# A nanobody against a fish galectin, one substitution at a time

The target is a galectin, a sugar-binding protein, from the fish group Clupeocephala. All structures and binding effects here are computed rather than measured, so they may be mistaken.

Target sequence: MVFTVKDMTFKAGQELTISGKPKSGCSLFSINIGHDADNIALHFNPRFNYKSDSNIIICNSNQGGWGQEQREHSFPFDQDESFKVVFTFNNDQFYIKLPNGTMLSFPNRFGDDGFKHIDVQGDVKVQGIKIK

Starting nanobody: QVQLVESGGGLVQAGGSLRLSCAASGRTSSIDRMGWFRQAPGKEREFVAVVQWSGGRTDYAHSVKGRFTISRDNAKNTVYLQMNSLKPEDTAVYYCAVTLYRPGEIRRFYWGQGTQVTVSS

In silico complex, binder last:
């Protein structure tokens, strides 16, 4: 499933809140922030079970190919449970607040201060998207 | 492991100044950035300021920009927050925060125990 938000610009200093609920049997889902489907500055990818990955968060970027992935072993997601993840950024870093309060920092490899593309992919029910 | 020790909190009148310090010890060779978050009673912990350890680049929350200045001393593994023109709204526990660079792993913030700043009207 893909839920795409277009014509909404996420600017540096704003907070993007994504609320959702992974469905029963969800293998993985992703929240993607970038310029379009092929130019992703942040690919935020919780994996319940995918290939060799179990209960791990993968973050990466994609611009002409995937960059160097980074992994987080704290996994505050469960199938059939609602979550809320909060994103903010500047030209240098994305900051990601996980449902358990852990705050992650991932490099803004594009260096941009605005992104027009936000999507949610995978077997997840999107419950809310808010920029403030 | 990395340990963070904050100091410099206290009581100050509105319009006054305070300087916070935070020294890192333990596994300090991989410090990526250090900074400050704050938490007022009944509120969520919020970002205040951060400095990149190698390049010295800074970022500030909008609410403190122009009033607070973050700086670092790499030789002492110490970050400072100069807080000027303090307002009662700045009253909070201020937490030192650090991220560590580790290949293949995403950076997460590690926290100190906090230092209280109280700004009286």
């Amino acid at each position: 499933m893909v839920f795409t938000v277009k014509d909404m610009t996420f600017k540096a200093g704003q907070e993007l809140t994504i609320s959702g609920k992974p469905k029963s049997g969800c293998s993985l889902f992703s929240i993607n922030i970038g310029h379009d489907a092929d130019n992703i500055a942040l690919h935020f990818n919780p994996r319940f079970n995918y290939k060799s990955d179990s209960n791990i968060i993968i973050c990466n970027s994609n611009q002409g190919g995937w960059g160097q992935e980074q992994r987080e072993h704290s996994f505050p997601f469960d199938q059939d449970e609602s979550f809320k993840v909060v994103f903010t950024f500047n030209n240098d870093q994305f900051y990601i607040k996980l449902p358990n309060g852990t705050m992650l920092s991932f490099p803004n490899r594009f260096g941009d201060d605005g992104f027009k593309h936000i999507d949610v992919q995978g077997d997840v029910k999107v419950q809310g998207i808010k920029i403030k | 492991q990395v340990q963070l020790v904050e100091s410099g909190g206290g009581l100050v009148q509105a319009g006054g100044s305070l300087r916070l310090s935070c020294a890192a010890s333990g596994r300090t060779s991989s410090i990526d950035r250090m900074g400050w978050f704050r938490q007022a009673p009944g509120k969520e912990r919020e970002f205040v300021a951060v400095v990149q350890w190698s390049g010295g680049r800074t970022d500030y929350a909008h609410s403190v920009k122009g009033r607070f200045t973050i700086s670092r001393d790499n030789a002492k593994n110490t970050v400072y927050l100069q807080m000027n023109s303090l307002k009662p709204e700045d009253t909070a526990v201020y937490y030192c925060a650090v991220t560590l660079y580790r290949p293949g792993e995403i950076r997460r913030f590690y926290w100190g125990q906090g230092t209280q700043v109280t700004v009286s009207s």

Numbering runs sequentially along each chain, without an antibody scheme. The nanobody's CDR3 lies along the target's strands, where Gly104 and Ile106 make backbone hydrogen bonds to target Arg71, Arg107 to Ser105, and Phe109 to Met103. Nanobody Arg33, Glu44 and Arg108 form salt bridges with target Asp92, Lys97 and Glu72, respectively. From CDR2, Asp59 meets target Asn90, while framework Phe37 rests on target Met103.

Each mutant is made from the current lead, initially this design, and compared with it.

## 1. Arg33→Trp

This CDR1 mutant is much less likely to bind, by the model. Arg33 pairs with target Asp92 and lies against Gln93. Tryptophan is bulky and uncharged, and may fit poorly at this polar spot, but no reliable pose emerges to show how.

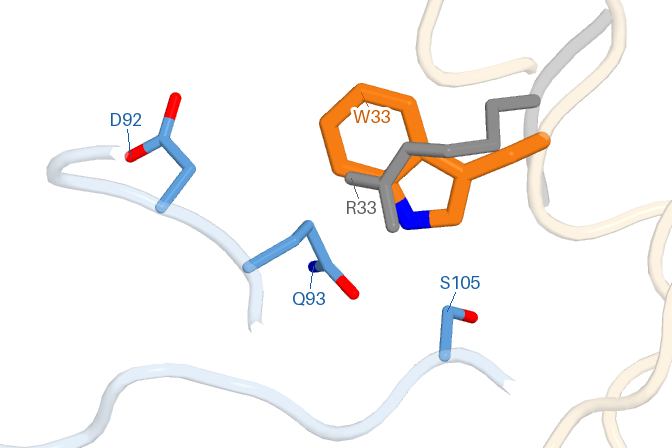
Arg33→Trp near target Asp92, Gln93 and Ser105, with the old side chain gray, the new one orange and target residues blue. These views use one predicted model apiece and draw its polar contacts as dashes; the description keeps to bonds found in a majority of the models.

## 2. Arg108→Tyr

Tyrosine at this CDR3 position is expected to hurt badly. Arg108 forms a salt bridge with target Glu72 and touches Thr102. The mutant cannot be placed with confidence, plausibly because a neutral ring cannot replace that charge pair.

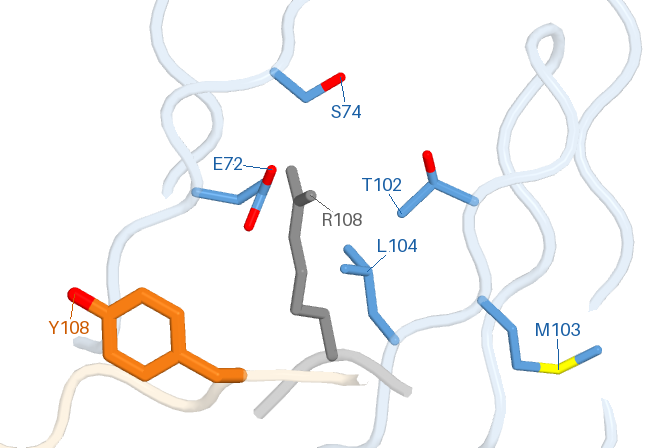
Arg108→Tyr, overlaid on the earlier pose, near target Glu72, Thr102 and Leu104.

## 3. Gly104→Trp

The mutant is predicted to bind worse. Nanobody Gly104 bonds through its backbone to target Arg71, and with tryptophan the pose becomes uncertain. Glycine takes little room and allows unusual backbone angles, either of which could matter here.

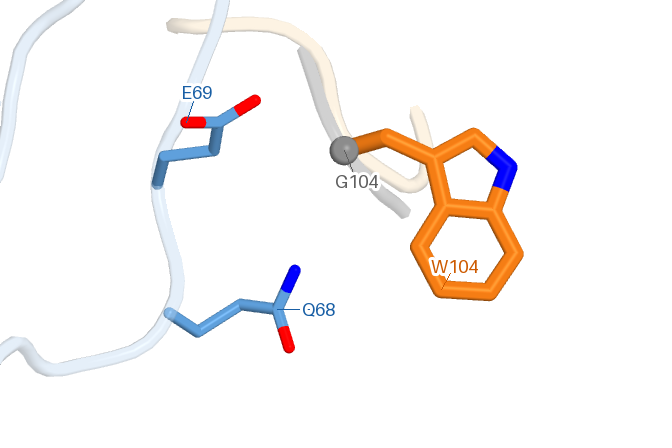
Gly104→Trp beside target Gln68 and Glu69.

## 4. Ile106→Gln

Predicted binding falls sharply. Ile106 nestles among target Cys59, Gln70, Arg71, Glu72, Leu104, Ser105 and Phe106. Glutamine gives no dependable pose, suggesting that a polar amide suits this partly hydrophobic pocket poorly. The starting design remains the current lead.

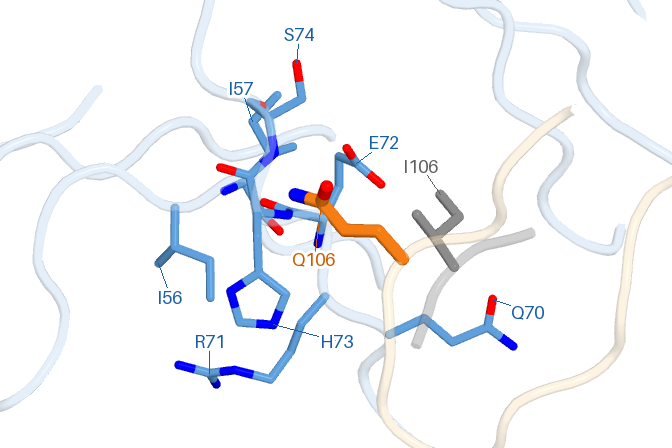
Ile106→Gln, overlaid on the earlier pose, near target Ile57, Gln70, Arg71 and Glu72.

## 5. Arg107→Ala

Alanine is expected to help, and this mutant becomes the current lead. Arg107 holds target Ser105 only through a backbone hydrogen bond, which alanine keeps. Elsewhere, nanobody Phe37 loses touch with target Met103. The contacts do not explain the gain, though shedding a charge with no partner may contribute.

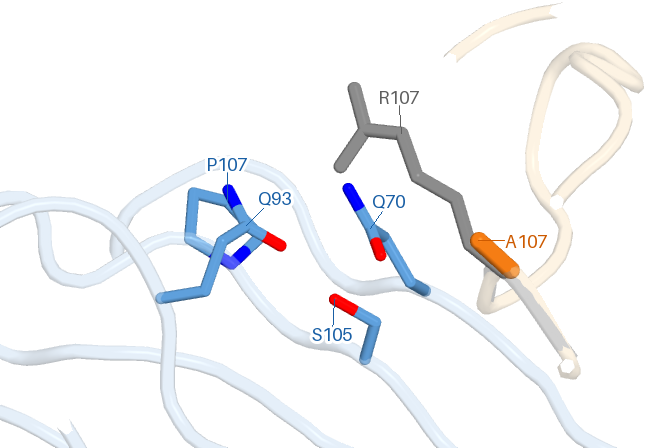
Arg107→Ala near target Gln70, Gln93, Ser105 and Pro107.

## 6. Ile106→Gln

Repeated alongside Ala107, this substitution is again predicted to bind far worse. In the current lead, Ile106 sits against target Cys59, Gln70, Arg71, Glu72 and Leu104. Glutamine once more leaves the pose unresolved, so the penalty does not depend on having arginine next door.

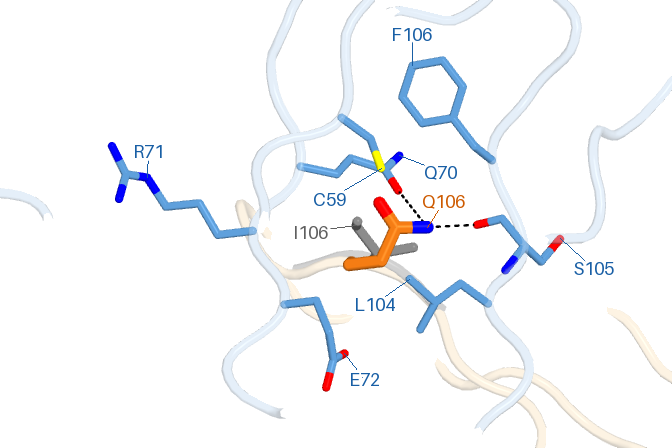
Ile106→Gln among target Cys59, Gln70, Arg71, Glu72 and Leu104.

## 7. Arg33→Tyr

By the model, this mutant is less likely to bind. The salt bridge to target Asp92 becomes a hydrogen bond and the Gln93 contact disappears. Nanobody Phe37 regains target Met103, but the exchange apparently falls short of what arginine provides in this design.

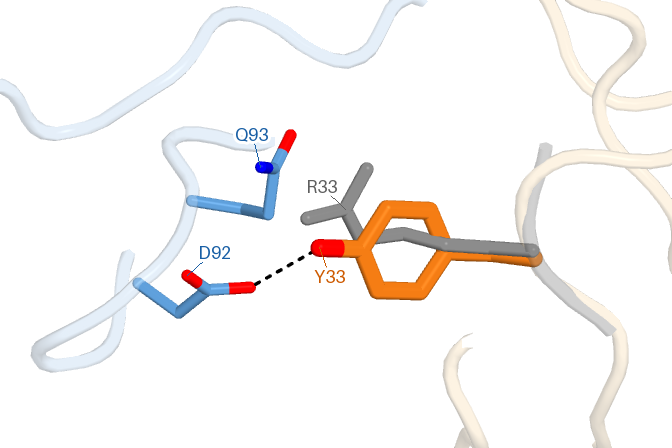
Arg33→Tyr beside target Asp92 and Gln93.

## 8. Ile106→Lys

Lysine is expected to do serious harm. No trustworthy pose replaces isoleucine's fit against target Cys59 and Leu104. Although target Glu72 offers an opposite charge nearby, burying a charged amine in this pocket probably costs too much.

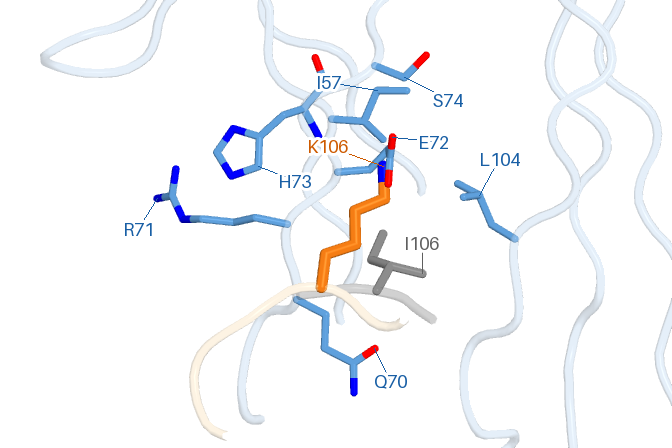
Ile106→Lys, overlaid on the earlier pose, near target Arg71, Glu72 and Leu104.

## 9. Arg33→Thr

The model predicts weaker binding with threonine. Arginine's contacts with target Asp92 and Gln93 vanish and nothing lasting replaces them, though nanobody Phe37 returns to target Met103. Threonine is probably too short to reach the aspartate.

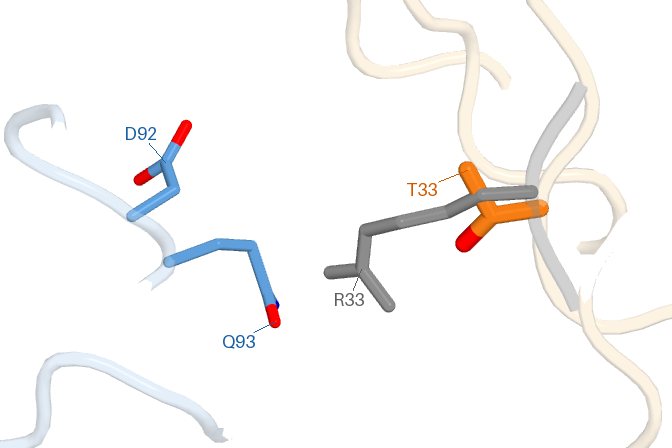
Arg33→Thr near target Asp92 and Gln93.

## 10. Ile106→Thr

This mutant is predicted to bind much worse. Threonine keeps the backbone pairing with target Arg71 and adds hydrogen bonds to Glu72 and the Arg71 backbone, while nanobody Phe37 regains target Met103. However, it no longer reaches target Leu104. New polar bonds seem a poor trade for filling the pocket with nonpolar atoms.

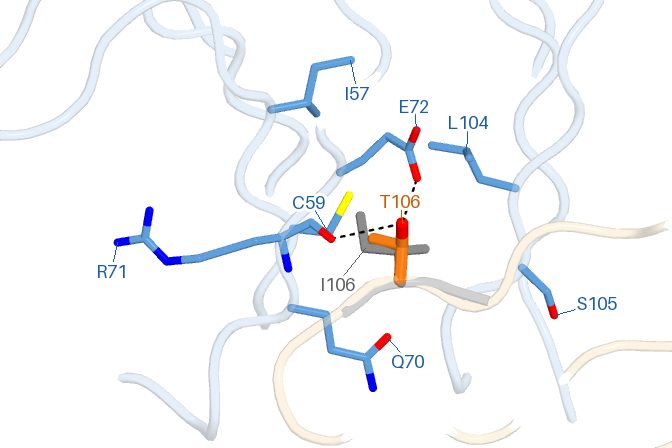
Ile106→Thr among target Cys59, Arg71, Glu72 and Leu104.

## 11. Asp59→Val

Valine in CDR2 makes binding far more likely, by the model, and joins Ala107 in the current lead. Asp59 hydrogen-bonds to target Asn90, whereas valine gives up that bond and rests against both Asn90 and Asp92. Nanobody Arg57 also settles against target Asp92, and Phe37 against Met103. A likely explanation is that removing a negative charge near Asp92 relieves repulsion and lets the surfaces close.

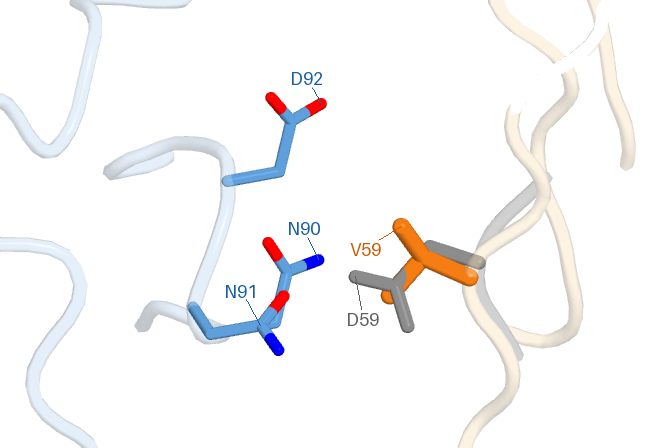
Asp59→Val beside target Asn90, Asn91 and Asp92.

## 12. Phe109→Ile

A large gain in binding is predicted, so Ile109 is carried forward with Val59 and Ala107. Like phenylalanine, isoleucine leans on target Tyr95 and Met103 and bonds to the Met103 backbone, but it drops the Ser105 contact. The contacts alone do not account for the gain. A smaller, β-branched residue may better suit this strand-like stretch of CDR3.

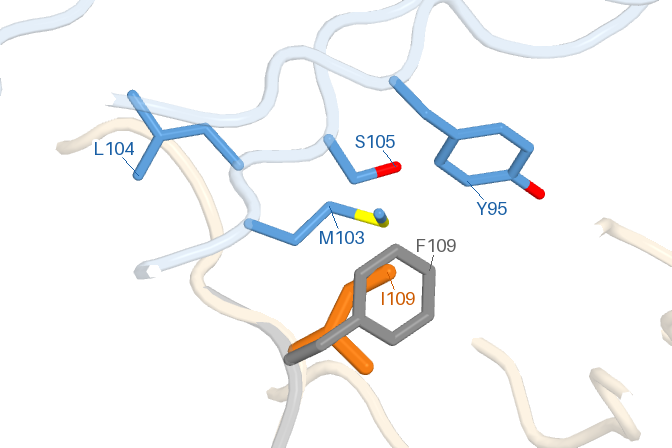
Phe109→Ile against target Tyr95, Met103, Leu104 and Ser105.

## 13. Ala107→Leu

Predicted binding is essentially unchanged, and the current lead keeps alanine. Leucine makes the same backbone hydrogen bond to target Ser105 and adds nothing else. Since a larger side chain is tolerated, arginine's earlier disadvantage probably involves more than bulk.

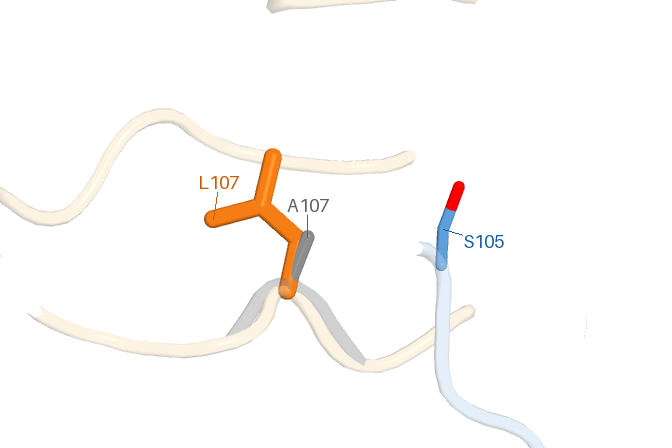
Ala107→Leu beside target Ser105.

## 14. Ile106→Thr

With Val59 and Ile109 now present, threonine is still expected to hurt, though less severely. It bonds to target Glu72 and keeps the backbone link to Arg71, but loses isoleucine's packing against Arg71 and Leu104. The improved surroundings may cushion a poorly filled pocket.

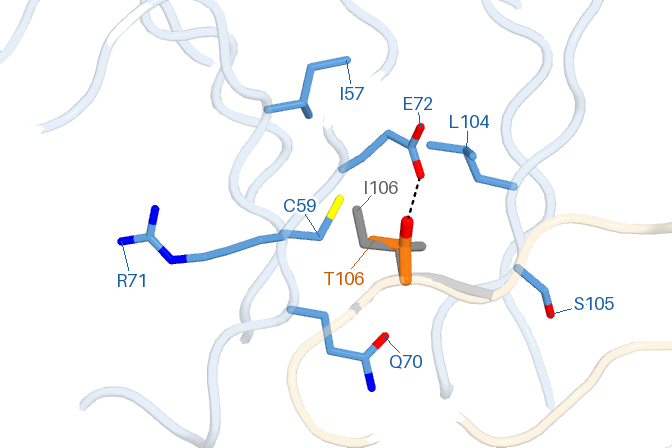
Ile106→Thr near target Cys59, Gln70, Glu72 and Leu104.

## 15. Arg33→His

This mutant is about as likely to bind as the current lead, by the model, and is not adopted. Histidine replaces the salt bridge to target Asp92 with a hydrogen bond and loses Gln93. The salt bridge thus appears dispensable here. Tyrosine makes a similar bond yet fares worse in an earlier design, so the difference could lie in either the side chain or its surroundings.

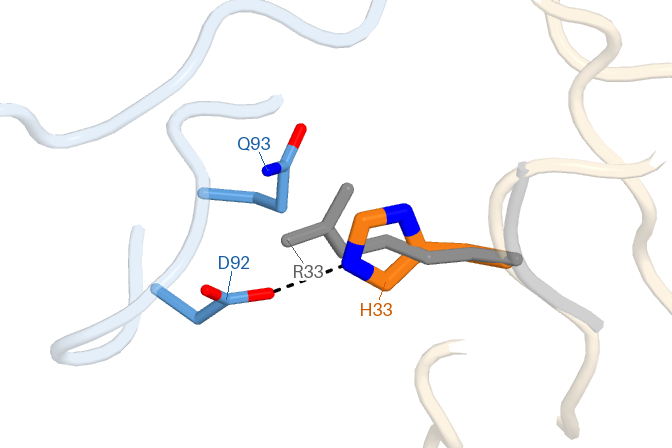
Arg33→His beside target Asp92 and Gln93.

## 16. Gly104→Leu

Leucine is predicted to weaken binding. The backbone bond to target Arg71 survives and the new side chain touches Gln68, so no lost contact explains the result. Together with the tryptophan mutant, this suggests that the loop favors glycine's flexibility or small size.

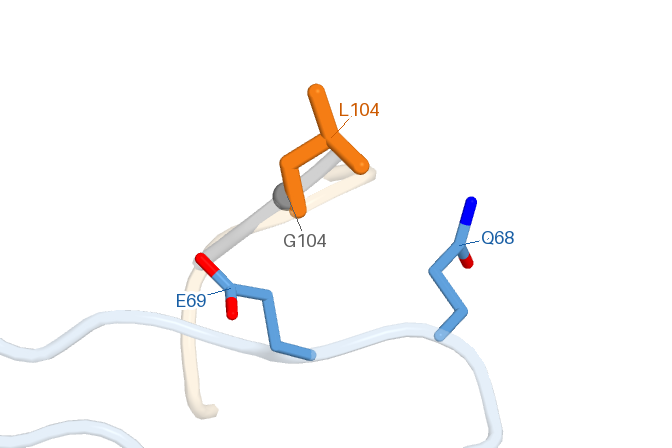
Gly104→Leu beside target Gln68 and Glu69.

## 17. Arg57→Ser

Serine in CDR2 is expected to make little difference, and the current lead stands. Nanobody Arg57 lies against target Asp92 and forms a salt bridge with it, while serine makes no persistent contact. Nanobody Ile106 also gains target Ser105 and Phe106 and loses Gln70. Arg57 may be expendable because Arg33 already pairs with Asp92.

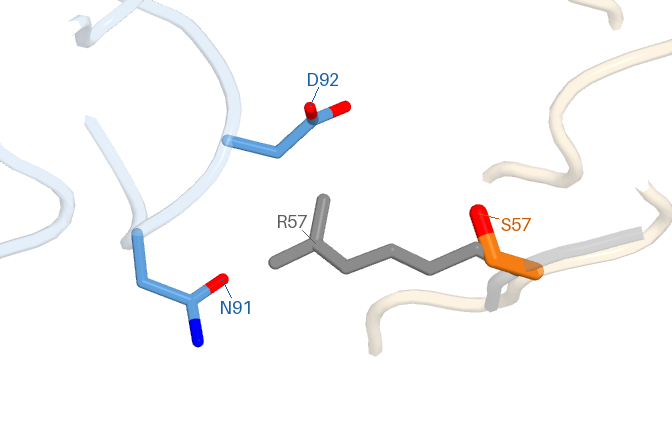
Arg57→Ser near target Asn91 and Asp92.

## The final design

The best design overall is Asp59→Val/Arg107→Ala/Phe109→Ile, which is predicted to bind far better than the start. In its confidently modelled interface, the framework also contributes. Phe37 and Trp111 meet target Met103, Phe37 and Phe47 meet Tyr95, and Glu44 pairs with Lys97.

Final sequence: QVQLVESGGGLVQAGGSLRLSCAASGRTSSIDRMGWFRQAPGKEREFVAVVQWSGGRTVYAHSVKGRFTISRDNAKNTVYLQMNSLKPEDTAVYYCAVTLYRPGEIARIYWGQGTQVTVSS

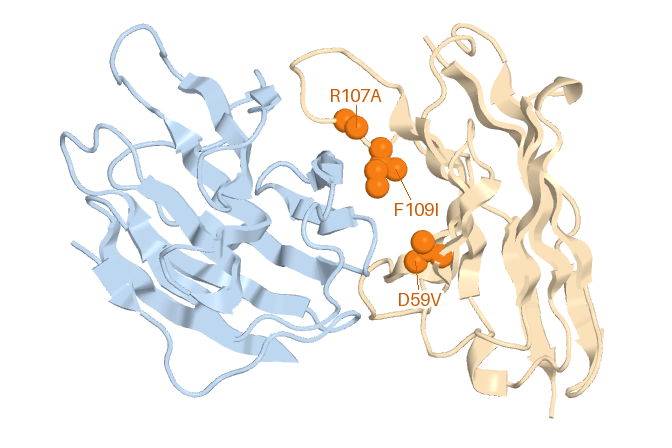
The final complex, with the target pale blue, the nanobody pale orange and the side chains that differ from the start as orange spheres.

## What this target wants

The predictions favor a CDR3 whose backbone pairs with target Arg71, Met103 and Ser105. Nanobody position 106 is especially demanding: isoleucine against target Cys59 and Leu104 outperforms every polar or charged replacement tried. Position 108 favors arginine facing target Glu72, although only tyrosine is tested against it. Position 109 prefers isoleucine to phenylalanine on target Tyr95 and Met103. Glycine suits 104, and either alanine or leucine serves at 107.

Around target Asp92, the model favors valine at nanobody position 59 and arginine at 33, with histidine comparable in the final design. Arginine at 57 appears optional.

The choices predicted to hurt are polar side chains at 106, bulk at 104, arginine at 107, tyrosine at 108, aspartate at 59, and tryptophan, tyrosine or threonine at 33.